Designing a minibinder against a Chromobacterium carrier domain

The target is the Carrier domain-containing protein from Chromobacterium.

Target sequence: MTNEKTISTTPPQAGGAPQAKAANPRQWLHGRLRQLLAEDGELNPTENLMYYGLDSLRLMTLAAELNARGIPVRTEELSRSPTLADWEALLDARQADA

Starting binder: VSEEEEETSGLSKEEKIKLLIKYAEENEKVAEELKEARKRGEPLSPEAKRRVEELAEKKFVLAFEILRMQ

Backbone model:
């Protein structure tokens, strides 16, 4: 009966990767939106996010956060077609040559 | 008559900020109605959807006007 030797608990691969920062702004956006909208389920990528409870002020906050992460977007661009699919396309376009 | 005239006609910066907050409070109530209907699996009211879109536009216009008054 070996006990007290339960020391192998930390998976060094899953939590220790040092390159999570610039890896995927799409994943950051998905997580941020679920957080802001208090949604645990999948977001319909073509539905207006304002019908999920996103408002203009949170949208302005998201634009500022994206800019701080090096993705230049304006609030007007996010508000013109406020869907996850269109925002992902916008993020891809602003990252591809940056 | 211009819809924007109501929001920008001679209001001070402080009055515009109060109006922005009023629209934000109304938007939260309408968006909560949509969220509750979605959770119940009910159809989303077309009137509530339109109102959310209208409020978003009013808030954007007002927010940009306030920023220019700095």
């Amino acid at each position: 009966m070996t006990n007290e030797k339960t020391i192998s608990t930390t998976p060094p691969q899953a939590g220790g990767a040092p390159q999570a920062k610039a890896a995927n702004p799409r994943q950051w956006l998905h997580g941020r939106l679920r957080q802001l909208l208090a949604e645990d389920g999948e977001l319909n990528p073509t539905e207006n996010l304002m019908y999920y409870g996103l408002d203009s002020l949170r949208l302005m906050t998201l634009a500022a956060e994206l800019n701080a992460r090096g993705i230049p977007v304006r609030t007007e661009e996010l508000s013109r077609s406020p869907t996850l699919a269109d925002w992902e396309a916008l993020l891809d376009a602003r990252q591809a040559d940056a | 008559v211009s819809e924007e005239e109501e929001e920008t006609s001679g209001l001070s910066k402080e009055e515009k900020i109060k109006l922005l907050i009023k629209y934000a409070e109304e938007n939260e109530k309408v968006a909560e109605e949509l969220k509750e209907a979605r959770k119940r699996g009910e159809p989303l009211s077309p009137e509530a959807k339109r109102r959310v879109e209208e409020l978003a536009e009013k808030k954007f216009v007002l927010a940009f006007e306030i920023l220019r008054m700095q």

Every structure and binding effect described here is a computer prediction, not a measurement.

We begin with L34E/R38F in the binder's first helix. The starting design has no reliable placement on the target, so neither old residue has known contacts. Would you class the pair as enhancing, reducing or neutral for predicted affinity? Reducing. The variant is no easier to place, and we cannot tell whether gaining an acid or losing a base matters more.

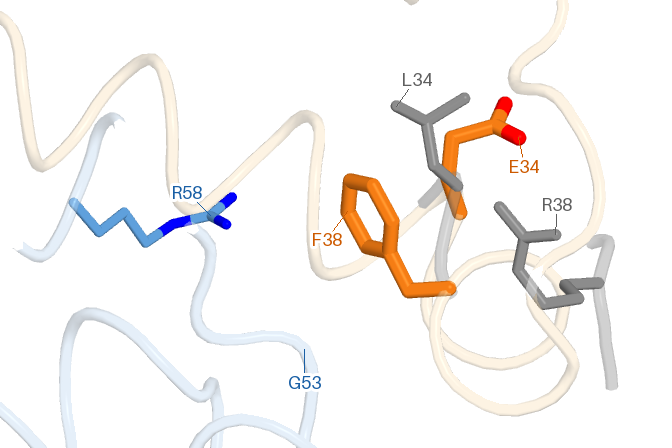
L34E/R38F near target G53 and R58, with the old binder overlaid on the new pose, old side chains gray, new ones orange and target residues blue. Here and below, any dashes link polar atoms that lie close in one sampled model; the description keeps to bonds found in a majority of the models.

True or false: K49R, exchanging one positive side chain for another in the binder's second helix, favors predicted binding? False; it disfavors it. The charge is preserved, and without a settled pose there are no contacts to explain the drop.

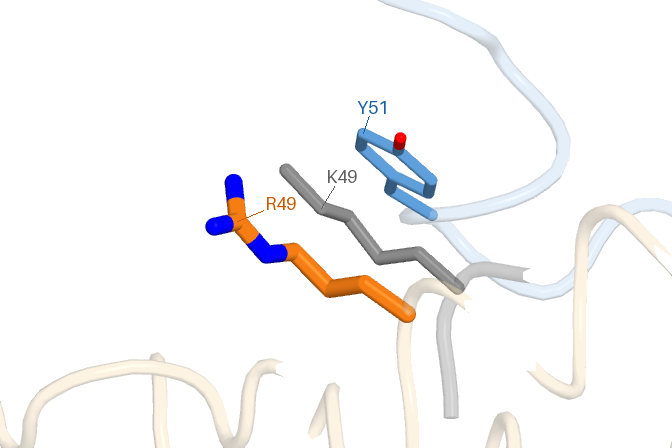
K49R beside target Y51.

Is A56L, which enlarges a small side chain in that helix, harmful or helpful to the modelled complex? Harmful. Leucine offers more nonpolar surface, but the binder still finds no definite site.

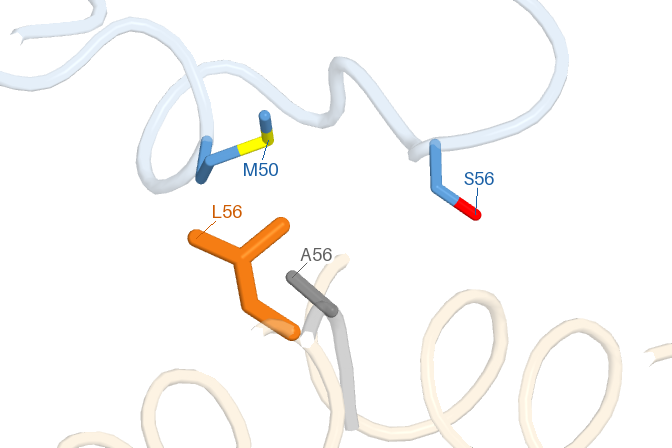
A56L with target M50 and S56.

Should we prioritize R38Y/K49V, which removes a positive charge from each binder helix? No; predicted binding falls. The docking remains uncertain, and the two effects cannot be separated.

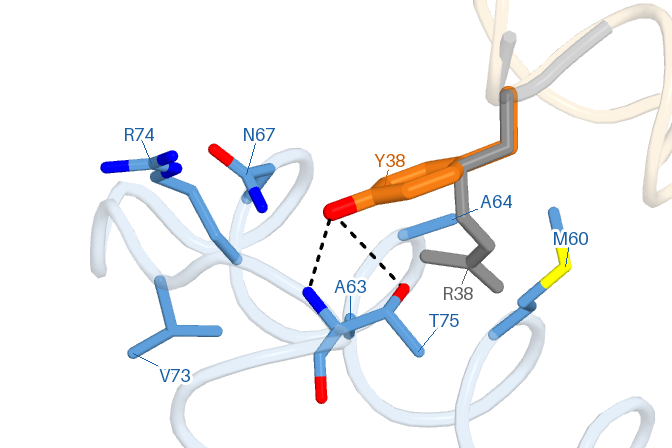
R38Y, with the old binder overlaid on the new pose, near target residues including M60, N67 and T75.

How would you classify R38S/A63P, again with a replacement in each binder helix? It reduces predicted affinity. Proline lacks the backbone NH that a helix needs and may disturb the fold, though serine could also contribute.

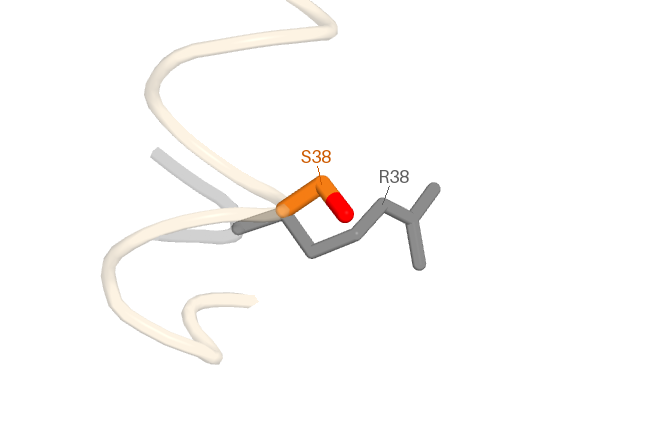
R38S, with the old binder overlaid on the new pose and no target residue close enough to draw.

True or false: P43G/A56G, placing glycines in the binder's connecting loop and second helix, favors predicted binding? False; the design fares worse. Glycine loosens a backbone, a plausible cost, but no dependable pose exists to confirm it.

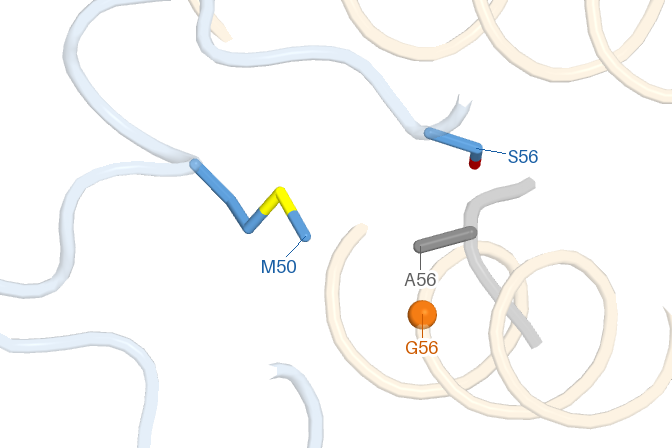
A56G with target M50 and S56.

Does K49N, a shorter, uncharged side chain in the binder's second helix, help or harm the modelled complex? It harms it. Asparagine is a poor helix former, but arginine lost here too, so that is unlikely to be the whole story.

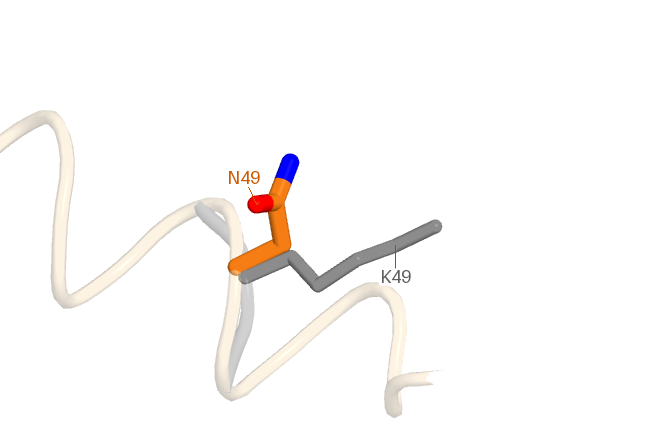
K49N, with the old binder overlaid on the new pose and no target residue within drawing range.

Is L44V, which shortens a nonpolar side chain in the binder's loop, worth prioritizing? No; computed binding declines. With the pose still unresolved the cause is unknown, and the starting sequence remains the best design so far.

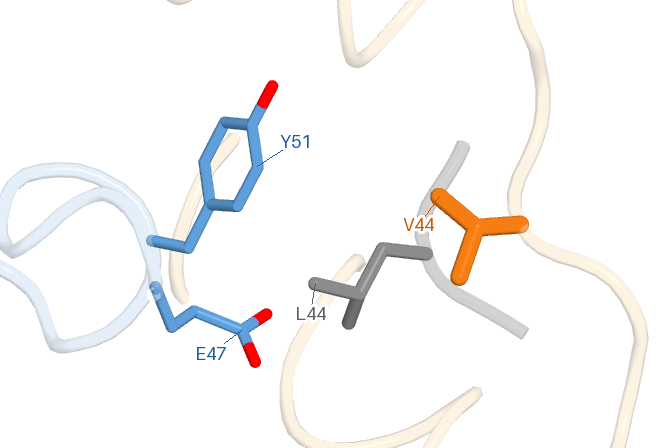
L44V near target E47 and Y51.

Now take F60L in the binder's second helix, where phenylalanine has no assignable partner. Is it enhancing, reducing or neutral? It greatly enhances predicted affinity. The binder now adopts a definite pose, with L60 resting against target S56, M60 and T75. Leucine probably fits a space too tight for a rigid ring while keeping the contact nonpolar. We carry F60L forward.

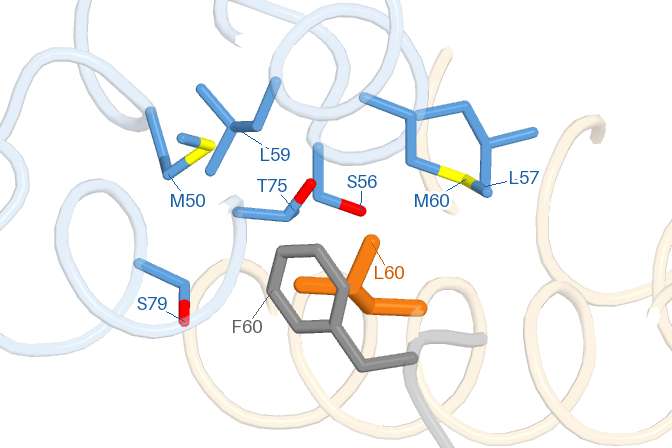
F60L among target M50, S56, L57, L59, M60, T75 and S79.

Binder L20, in the first helix, lies against target L57, and binder A63 against target M60. True or false: L20F/A63W improves predicted binding over the best design so far? False; it weakens it greatly. Binder F20 only grazes target L57, while W63 still meets target M60. Binder V52 and F64 pick up target Y51 and E76, but F64 leaves target M60, and binder K59 loses both target L57 and its salt bridge to target D55. The added bulk seems to shift the interface, though this step cannot say which ring is responsible.

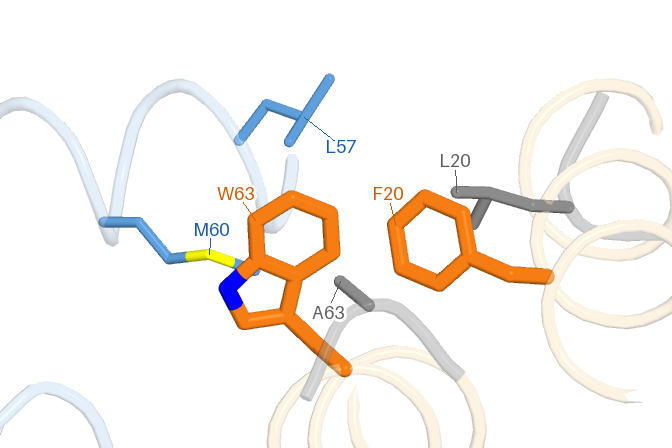
L20F/A63W with target L57 and M60.

Binder P43 sits in the loop and makes no lasting contact with the target. Is P43G by itself helpful or harmful in the model? Very harmful. Glycine makes no steady contact either, but binder R38 loses its hydrogen bond to the backbone of target Y51, and binder L60 parts from target T75. Proline's rigidity likely holds the helices in position, so a residue can matter without touching the target.

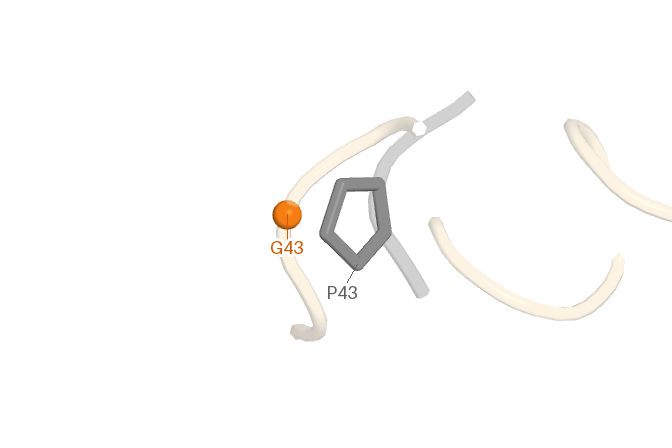
P43G, with no target residue near enough to show.

Binder N27, in the first helix, also lacks a steady partner. Should we prioritize N27F? Not by itself; predicted binding falls. Yet the ring lies across target M50, G53, L54 and D55, and binder K35 and V52 reach target Y52 and Y51. Meanwhile, binder K59 loses its hold on target L57. Perhaps the ring and the long lysine crowd each other around target D55, offsetting the new packing.

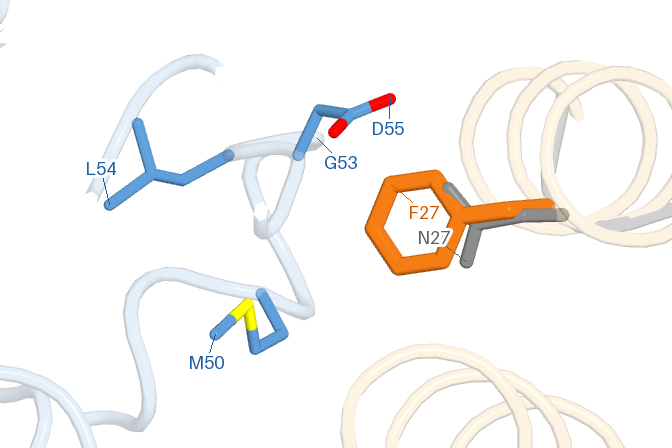
N27F against target M50, G53, L54 and D55.

Return to binder L20 and its contact with target L57. How would you classify L20F alone? It sharply reduces predicted affinity. Phenylalanine still packs against target L57, but binder K59 again loses that residue and the salt bridge to target D55. The ring probably displaces its neighbors. It does this without A63W, whose own effect remains unknown.

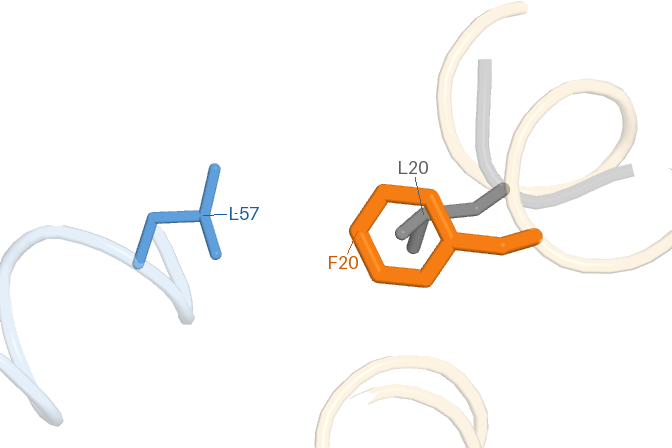
L20F beside target L57.

Binder E14, early in the first helix, has no persistent target contact. True or false: E14A favors predicted binding? False; binding is essentially unaffected. Alanine makes no contact either, as suits a position away from the interface, and we keep the glutamate.

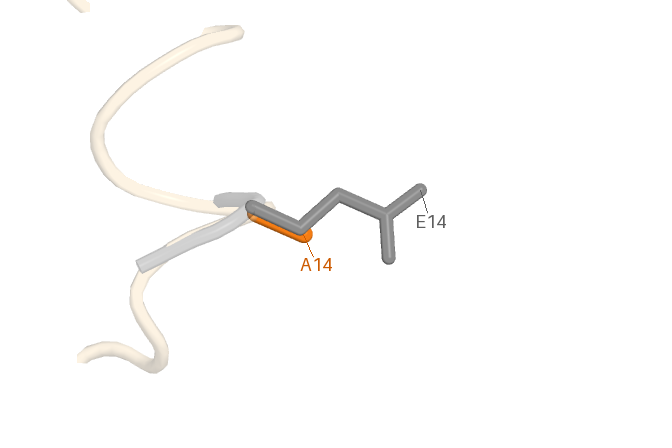
E14A, with no target residue close enough to appear.

Binder N27 has no steady partner, while binder K59, in the second helix, forms a salt bridge with target D55 and leans on target L57. Is N27F/K59T harmful or helpful to the modelled complex? Helpful. Binder F27 again covers target M50, G53, L54 and D55, and T59 packs against target S56 and L57. Binder K35 gains target Y52, and binder V52 trades target M50 for Y51.

Since N27F alone lost ground, K59T makes the difference in its presence, even at the price of a salt bridge. The shorter threonine plausibly makes room for the ring while preserving contact with target L57. We have not seen K59T alone, and both replacements join F60L in the best design so far.

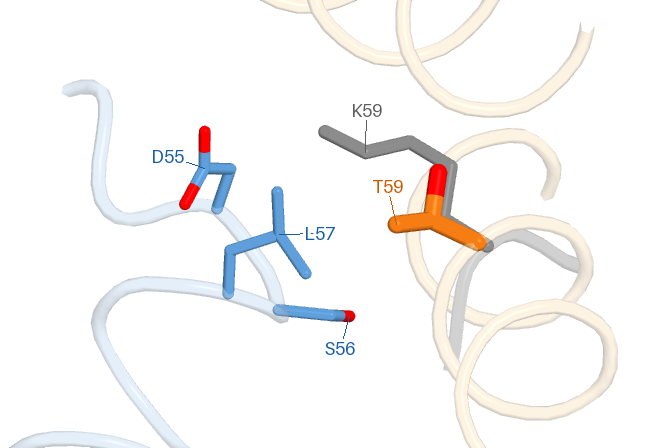
K59T with target D55, S56 and L57.

In the binder's first helix, K35 now rests on target Y52, while E36 has no stable contact. Should we prioritize K35R/E36A? There is no particular reason to; predicted binding hardly changes. Binder R35 just brushes target Y52 and G53, A36 stays unengaged, and binder L60 loses target T75. These shifts seem to matter little, and the pair is not kept.

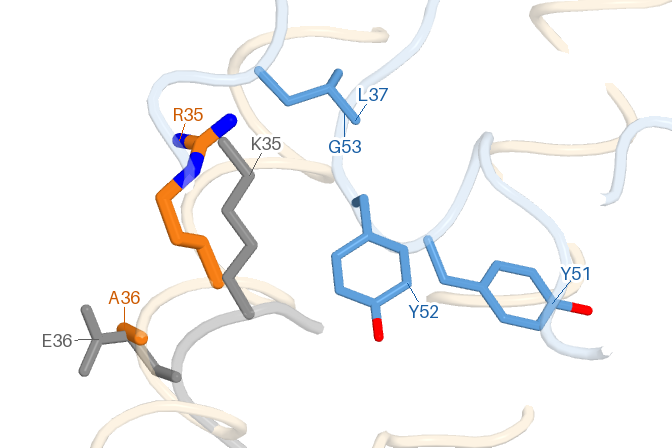
K35R/E36A near target L37, Y51, Y52 and G53.

Binder E4, in the N-terminal tail, has no regular partner, and K35 still lies on target Y52. Is E4F/K35R enhancing, reducing or neutral for predicted affinity? About neutral. Binder F4 finds no steady contact, and R35 again skims target Y52 and G53. Binder E28 gains a salt bridge to target R58, and binder T59 exchanges its packing on target S56 and L57 for a hydrogen bond to S56. Binder L60 again loses target T75. Gains and losses may cancel, and neither replacement is carried forward.

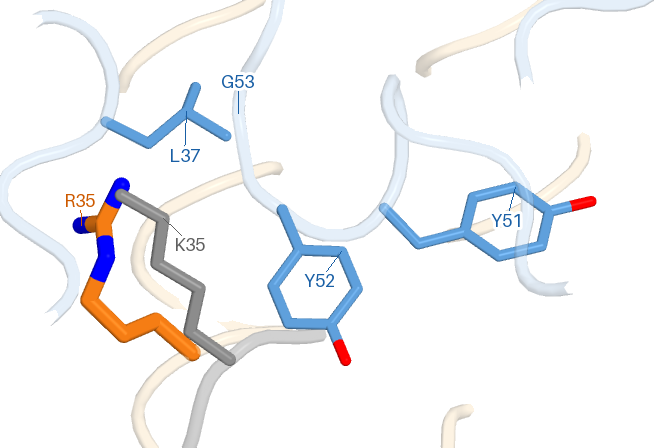
K35R near target L37, Y51, Y52 and G53.

The best design overall carries N27F/K59T/F60L, has a confidently modelled interface and is predicted to bind far better than the start.

Final binder: VSEEEEETSGLSKEEKIKLLIKYAEEFEKVAEELKEARKRGEPLSPEAKRRVEELAEKTLVLAFEILRMQ

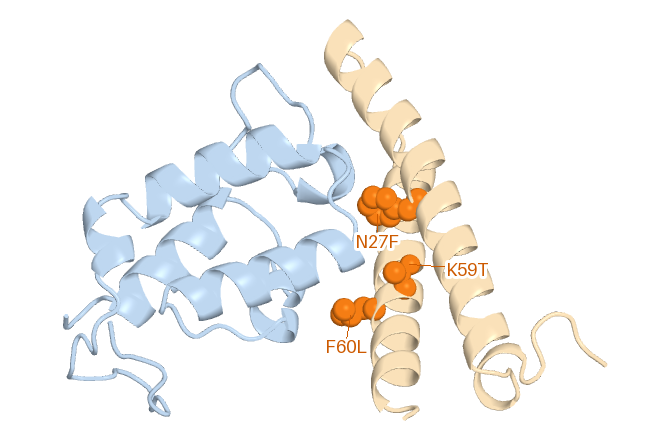
The final complex, with the target pale blue, the binder pale orange and the side chains that differ from the start as orange spheres.

So what does this target want? The predictions favor close, largely nonpolar packing by side chains of the proper size. Binder position 60 prefers leucine to phenylalanine against target S56, M60 and T75, with binder A63 and F64 adding cover on target M60. An aromatic ring at binder position 27 suits target M50, G53, L54 and D55 when paired with a short threonine at 59. Binder A56 sits close in, touching target M50 and hydrogen bonding through its backbone to target S56.

The target's tyrosines hold the other end of the modelled interface. Target Y51 is surrounded by binder L34, L44, K49, V52 and E53, the last also donating or accepting a hydrogen bond. Binder K35 and R38 lie on target Y52, and R38 adds a salt bridge to target E47 and a hydrogen bond to the target Y51 backbone. This argues for keeping nonpolar side chains at 34, 44 and 52, and long charged ones at 35, 38, 49 and 53, although the replacements at 34, 38, 44 and 49 were tried only before the binder had a settled pose.

The predictions favor keeping binder P43 and L20, and they warn against glycine at 43, phenylalanine at 20 or 60, and F27 alongside K59. Above all, they favor judging a side chain together with its neighbors, because added contacts alone need not make a better design.